The site on phosphoribosyl-ATP pyrophosphatase from Hyphomicrobiales poses a problem of mixed chemistry. Its helical surface sets small alanines and branched hydrophobic side chains beside a cluster of glutamates and a lysine, so a binder must cover nonpolar ground while accommodating charges that are costly to remove from water.

Target sequence: MVDSIDRLYRAVCEAAEERPALSRTARLRREGVNKMAKKVAEEAAEVAIEAVTGAREALIRESADLIYNLVVLWSASDVRPEDVYAEMDRRERLYGIAQKLPKTASAQFEEPAASPTPETVSR

The starting design, an 86-residue helical minibinder: NPLSEEERFEETKQTLLDIIPIKMEVAARKYREKEAAQGPLSPETTYKILAVVDAMIEPVKAILREEFGVVVKLTFEDFEEWVKSQ

A model of the two together, with the target as the first chain:
């Protein structure tokens, strides 16, 4: 159980009950899910950049920012942390953690360029 | 959400369209921040920043094309030139 995320979610839900002038979380919630989704996209890009450039301290800070914005998005979307944990547990039981990508999606990335002619040996 | 299905479709499309420049601007900001902190970035470090963000942009372009019929004409070269010009 990830206690820090659970505590953050409860705090976010409590803050959302406050007036927007008093709470950044309440302002984000009022602005709507699409704005929150854009914040998640922004923070994800920051995390990725810090990771590939080896900037450990910045990666930690940006990861915390990403987690915060993701939790705010969950709270506005009727998603609880336990819902996410249950899906992770389901995947671990069925496929192991390394098989997070759905097989159907992977198959769709391999668009067959060749028609089914046995003579095309090609390039 | 009190929006109609048509309004949700259009709002989703616009959100996806907005995500692309958001990620590009993050790349530009991080590029400048690192340049300011450590001087000119190596070609390898520059490529790492651009490549990881481009990998995040490409799926969004695919969804826009496949689900919304929108073609975003942004090549990796366009992205690199834009970032370096910021």

All structures here are predicted, and every binding outcome comes from scoring their interfaces rather than from measurement. Each design changes the best binder so far, called the template.

## Design 1: K30Y and V53A

The binder's K30, in helix 1, lies against target E46, I49 and E50 and forms salt bridges with E50 and E62. Its V53, in helix 2, touches target I49. With K30Y and V53A, the design ranks lower and has no reliably predicted pose. Lost charge pairing and reduced packing could both contribute.

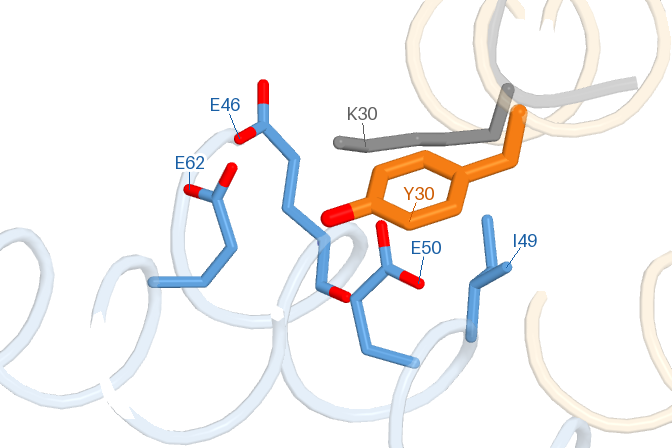
K30Y is overlaid on the earlier pose, with the old side chain gray, the new one orange and target E46, I49, E50 and E62 blue. Dashes in these pictures mark polar contacts in a single prediction; the text goes by what most predictions agree on, which may be fewer bonds.

## Design 2: D18Q, I19V and K30Y

K30Y now comes with D18Q and I19V in helix 1, where D18 pairs with target K38 and I19 rests on target A41. Predicted affinity falls, and the binder's placement is again uncertain. Tyrosine at position 30 is common to both setbacks, but neither isolates it, and D18Q also removes a paired charge.

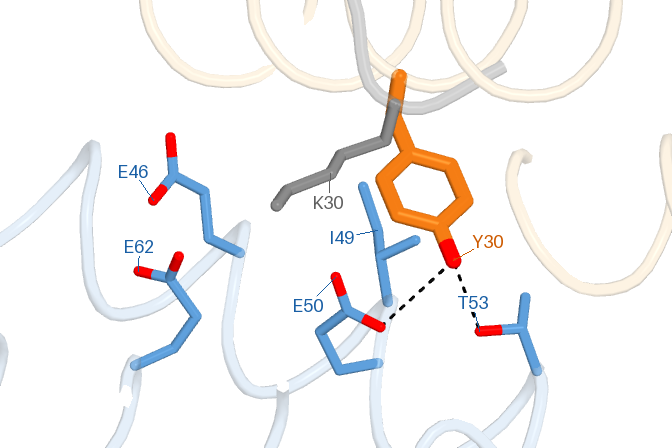
K30Y is shown with target E46, I49, E50, T53 and E62.

## Design 3: K23N and R29K

K23N replaces a helix 1 lysine that hydrogen-bonds to the backbone of target A41, while R29K replaces an arginine bridging target E42 and E46. The ranking is about the same, and the template stays. Binder N23 only grazes target A41 and A45, and K29 keeps the salt bridge to target E46. The backbone hydrogen bond and the bridge to target E42 appear dispensable here.

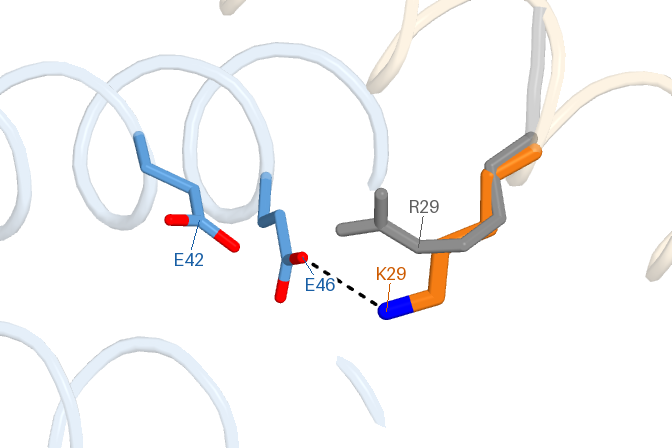
R29K is shown beside target E42 and E46.

## Design 4: E58Q

E58Q neutralizes a helix 2 glutamate that has no lasting contact with the target. Predicted binding is essentially unchanged, and the change is not adopted. The glutamine also stays clear of the target, suggesting that this charge matters little.

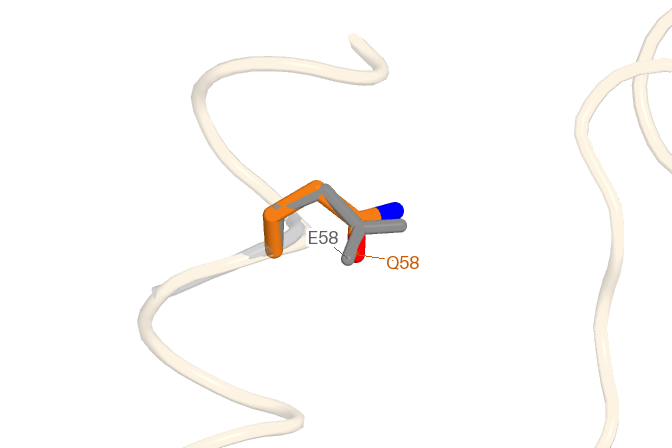
E58Q is shown with no target residue near enough to draw.

## Design 5: K34Q

K34Q alters a helix 1 lysine that forms a salt bridge with target E50 and both touches and hydrogen-bonds to target T53. The design is predicted to bind more weakly, and no dependable pose emerges. Glutamine can still donate hydrogen bonds, so the missing charge or shorter reach is the likely cause.

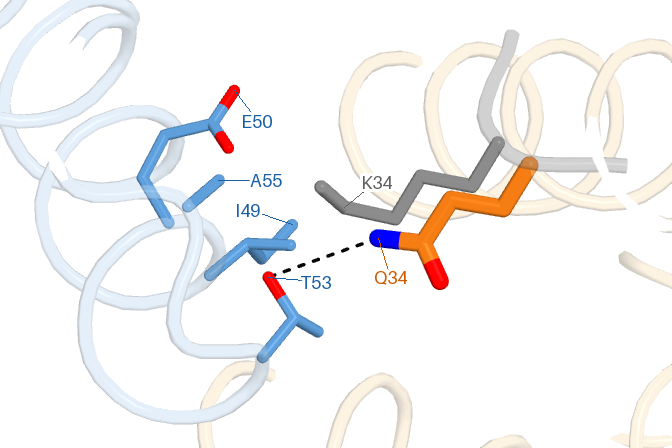
K34Q is shown with target I49, E50, T53 and A55.

## Design 6: K34A

K34A cuts the same lysine, the partner of target E50 and T53, back to a methyl group. This too is inferior by the score, with an uncertain pose. Since neither a polar nor a small neutral residue substitutes for it, the lysine's positive charge probably matters.

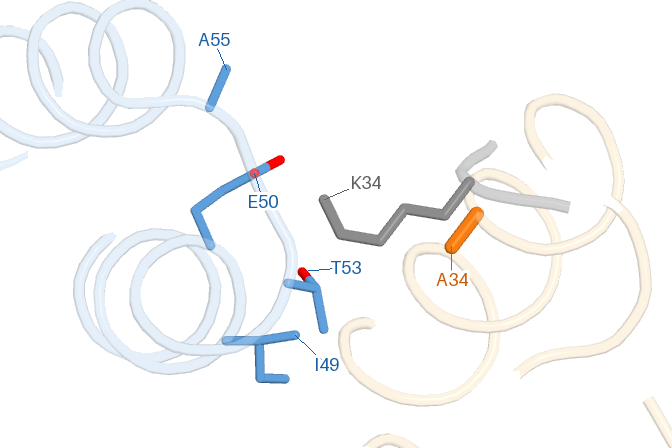
K34A is shown with target I49, E50, T53 and A55.

## Design 7: N1H, K23F and E58Q

K23F replaces the lysine bonded to the backbone of target A41. It comes with N1H at the binder's terminus and E58Q, both at positions without steady target contact. The design ranks higher and becomes the template, carrying all three changes forward.

Binder F23 lies against target A41 and A45, whose small side chains plausibly leave a nonpolar platform for the ring. E58Q alone makes little difference, so K23F is the likeliest contributor, although no design isolates it.

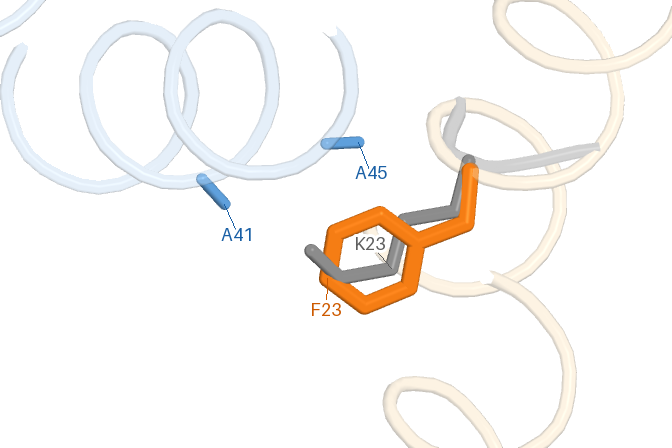
K23F is shown with target A41 and A45, with the old binder overlaid on the new pose.

## Design 8: R29A, V53P and F76R

R29A removes the arginine paired with target E42 and E46, and V53P replaces the valine against target I49. F76R alters a helix 3 residue outside the interface. Predicted affinity falls sharply, and the binder cannot be placed with confidence. Besides the lost salt bridges, proline may disrupt helix 2 and arginine may disturb the binder's own packing, but these effects cannot be separated.

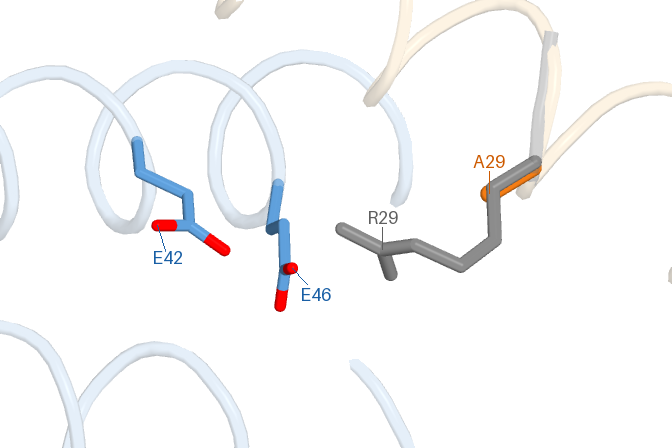
R29A is overlaid on the earlier pose beside target E42 and E46.

## Design 9: I49V, L74H and D78N

I49V shortens the binder's I49, which sits in helix 2 against target I49 and T53. L74H, in a loop, and D78N, in helix 3, affect residues with no regular target partner. Together they are predicted to impair binding.

Binder V49 merely brushes target I49, V52 and T53, and binder V52 loses contact with target A48, although binder K30 gains a salt bridge to target E46. Looser hydrophobic packing is a reasonable explanation, but L74H may also affect the fold.

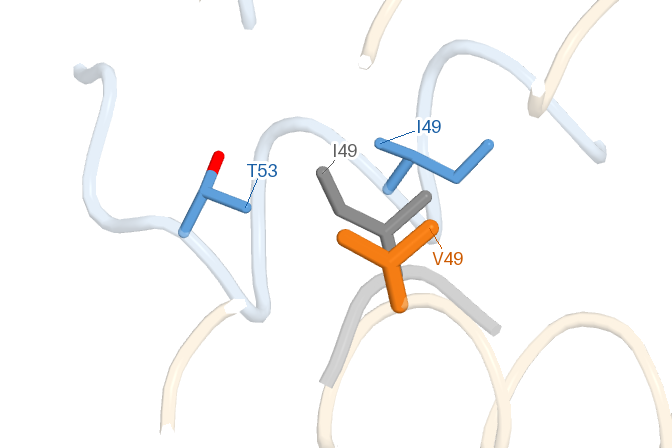
Binder I49V is shown with target I49 and T53.

## Design 10: M56F

M56F puts an aromatic ring in place of the helix 2 methionine that covers target A44 and A45. The design ranks lower. The phenylalanine keeps those contacts and also reaches target A48, while the pose shifts. Despite its wider reach, the rigid ring probably fits this spot less well than a flexible methionine.

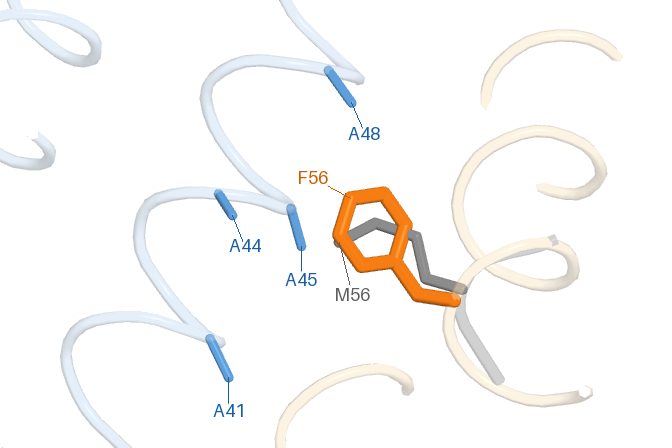
M56F is shown with target A41, A44, A45 and A48.

## Design 11: D78N

D78N is now made alone, at a helix 3 position without steady target contact. The score is about level, and the template is retained. The pose shifts, but the asparagine finds no lasting partner. This suggests that the decline in design 9 owes more to I49V, L74H or both.

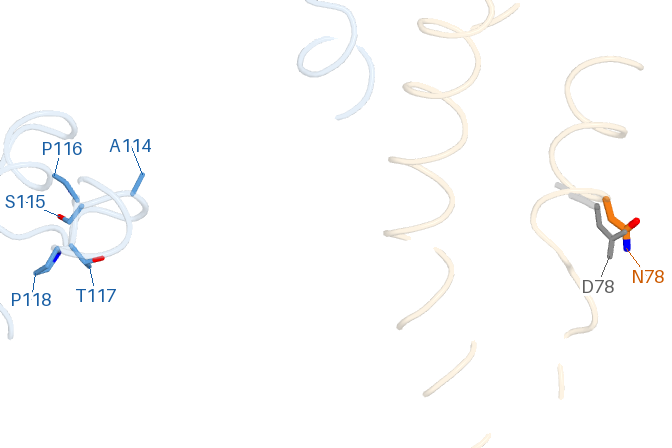
D78N is shown with target A114, S115, P116, T117 and P118.

## Design 12: Y31H

Y31H replaces a helix 1 tyrosine that follows binder K30 but makes no consistent contact with the target. Predicted affinity rises, and the change enters the template. The histidine does not engage the target either. The pose shifts, but the contacts do not explain the gain.

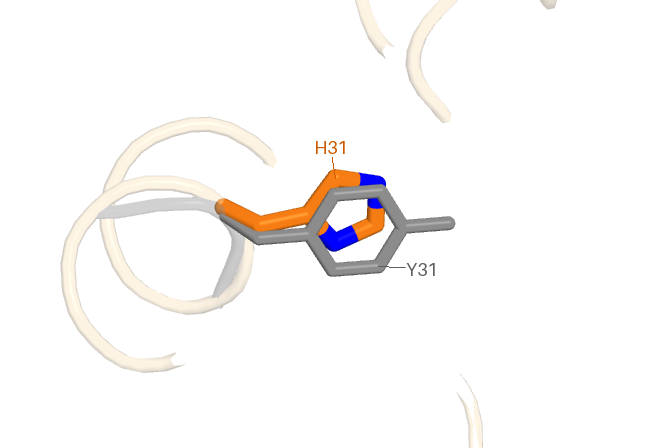
Y31H is shown with the old binder overlaid on the new pose and no target residue close enough to draw.

## Design 13: T15Q, K30V and K48I

T15Q alters a helix 1 threonine touching target K38, and K48I a helix 2 lysine touching target V52. K30V removes the lysine that lies along target E46 and I49 and pairs with E50 and E62. The design is predicted to bind far more weakly.

Binder Q15 touches target N34 and hydrogen-bonds to K38, and binder I48 still meets target V52, but V30 retains only target I49. Binder D18 and I19 lose their packing against target K38 and A41, respectively, and binder K34 loses its hydrogen bond to target T53. Losing the salt bridges at position 30 is a likely cause, consistent with designs 1 and 2, though the other changes may share responsibility.

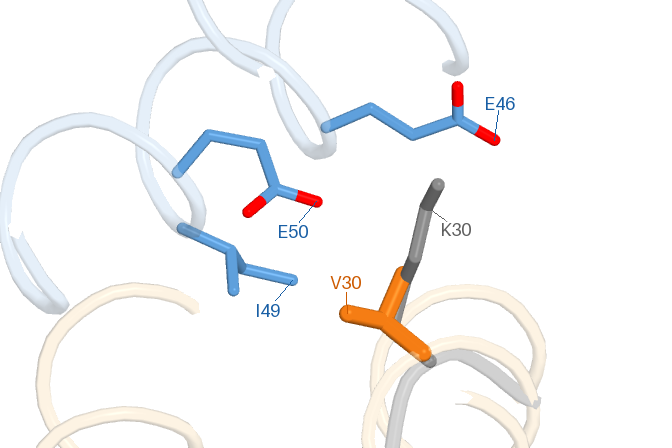
K30V is shown with target E46, I49 and E50, with the old binder overlaid on the new pose.

## Design 14: M56Q

M56Q exchanges the methionine over target A44 and A45 for a polar side chain of similar length. The result is far inferior by the score. The glutamine touches only target A45, and binder V26 loses target E42, while binder T15 gains target N34. An amide is probably costly to bury against alanine methyl groups. Taken with M56F, this suggests that the position needs both nonpolar character and a suitable shape.

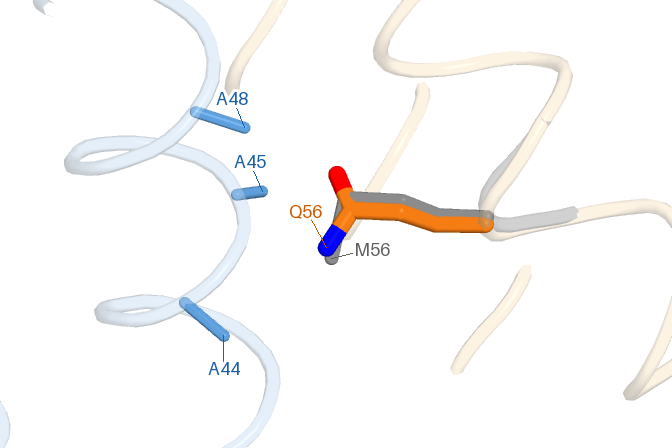
M56Q is shown with target A44, A45 and A48, with the old binder overlaid on the new pose.

## Design 15: E66A and E67K

E66A and E67K remove one negative charge and reverse another in helix 2, where neither glutamate steadily contacts the target. The pair is predicted to impair binding. The new residues also stay off the target, and the pose shifts. Direct contacts offer no explanation, but a more positive binder is evidently not always favored at this acidic site.

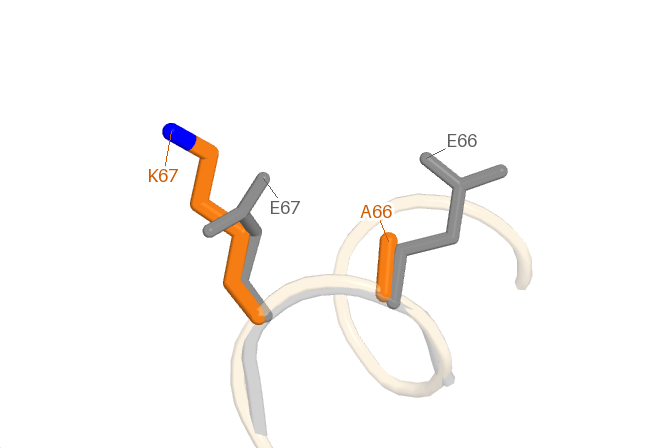
E67K and E66A are shown with the old binder overlaid on the new pose and no target residue within drawing range.

## Design 16: P59A and K84L

P59A in helix 2 and K84L in helix 3 both replace residues lacking a stable target contact. The design is predicted to bind more tightly, and both changes are kept. Neither new residue joins the interface, so any benefit appears indirect. Replacing proline may steady the helix that carries binder M56, but that effect cannot be separated from K84L.

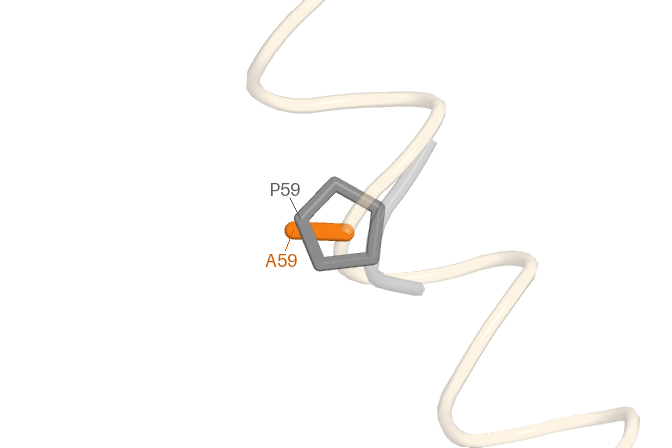
P59A is shown with no target residue near enough to draw.

## The resulting binder

Design 16 is the best overall. It carries N1H, K23F, Y31H, E58Q, P59A and K84L, ranks far higher than the starting design and has a confidently predicted interface.

Final sequence: HPLSEEERFEETKQTLLDIIPIFMEVAARKHREKEAAQGPLSPETTYKILAVVDAMIQAVKAILREEFGVVVKLTFEDFEEWVLSQ

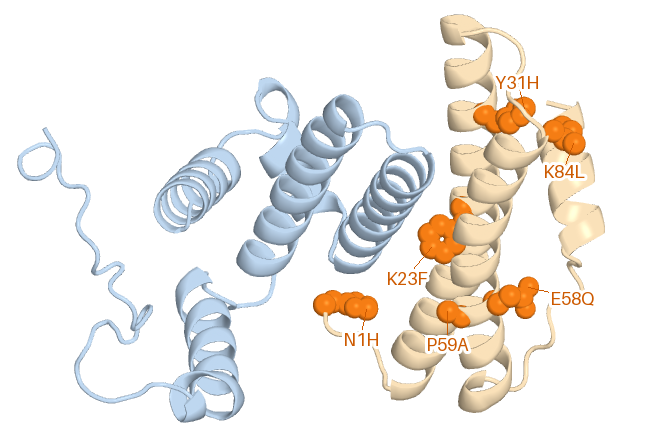
The whole complex shows the target in pale blue and the binder in pale orange, with side chains that differ from the start as orange spheres.

## What the predictions favor

The predictions favor long, positive side chains on binder helix 1 facing the target's glutamates: R29 toward E42 and E46, K30 toward E50 and E62, and K34 toward E50. The evidence is cleanest for binder K34, which is tested alone, while position 29 appears to tolerate lysine. Earlier in that helix, binder E11 meets target N34, and binder T15 and D18 meet target K38.

Alongside these polar contacts, the favored binder presents a nonpolar surface. Its I19, F23, V26 and M56 cover the patch of target A41, A44 and A45, with a ring accepted at position 23 and methionine preferred to phenylalanine or glutamine at 56. Binder I49, V52 and V53 cover the target's A48, I49, V52 and T53.

The changes to avoid are neutralizing the paired lysines, putting a polar or aromatic residue at binder position 56 and, less certainly, trimming the hydrophobic contacts or adding proline to helix 2. Positions outside the interface deserve testing too, since changes there move predicted affinity in both directions.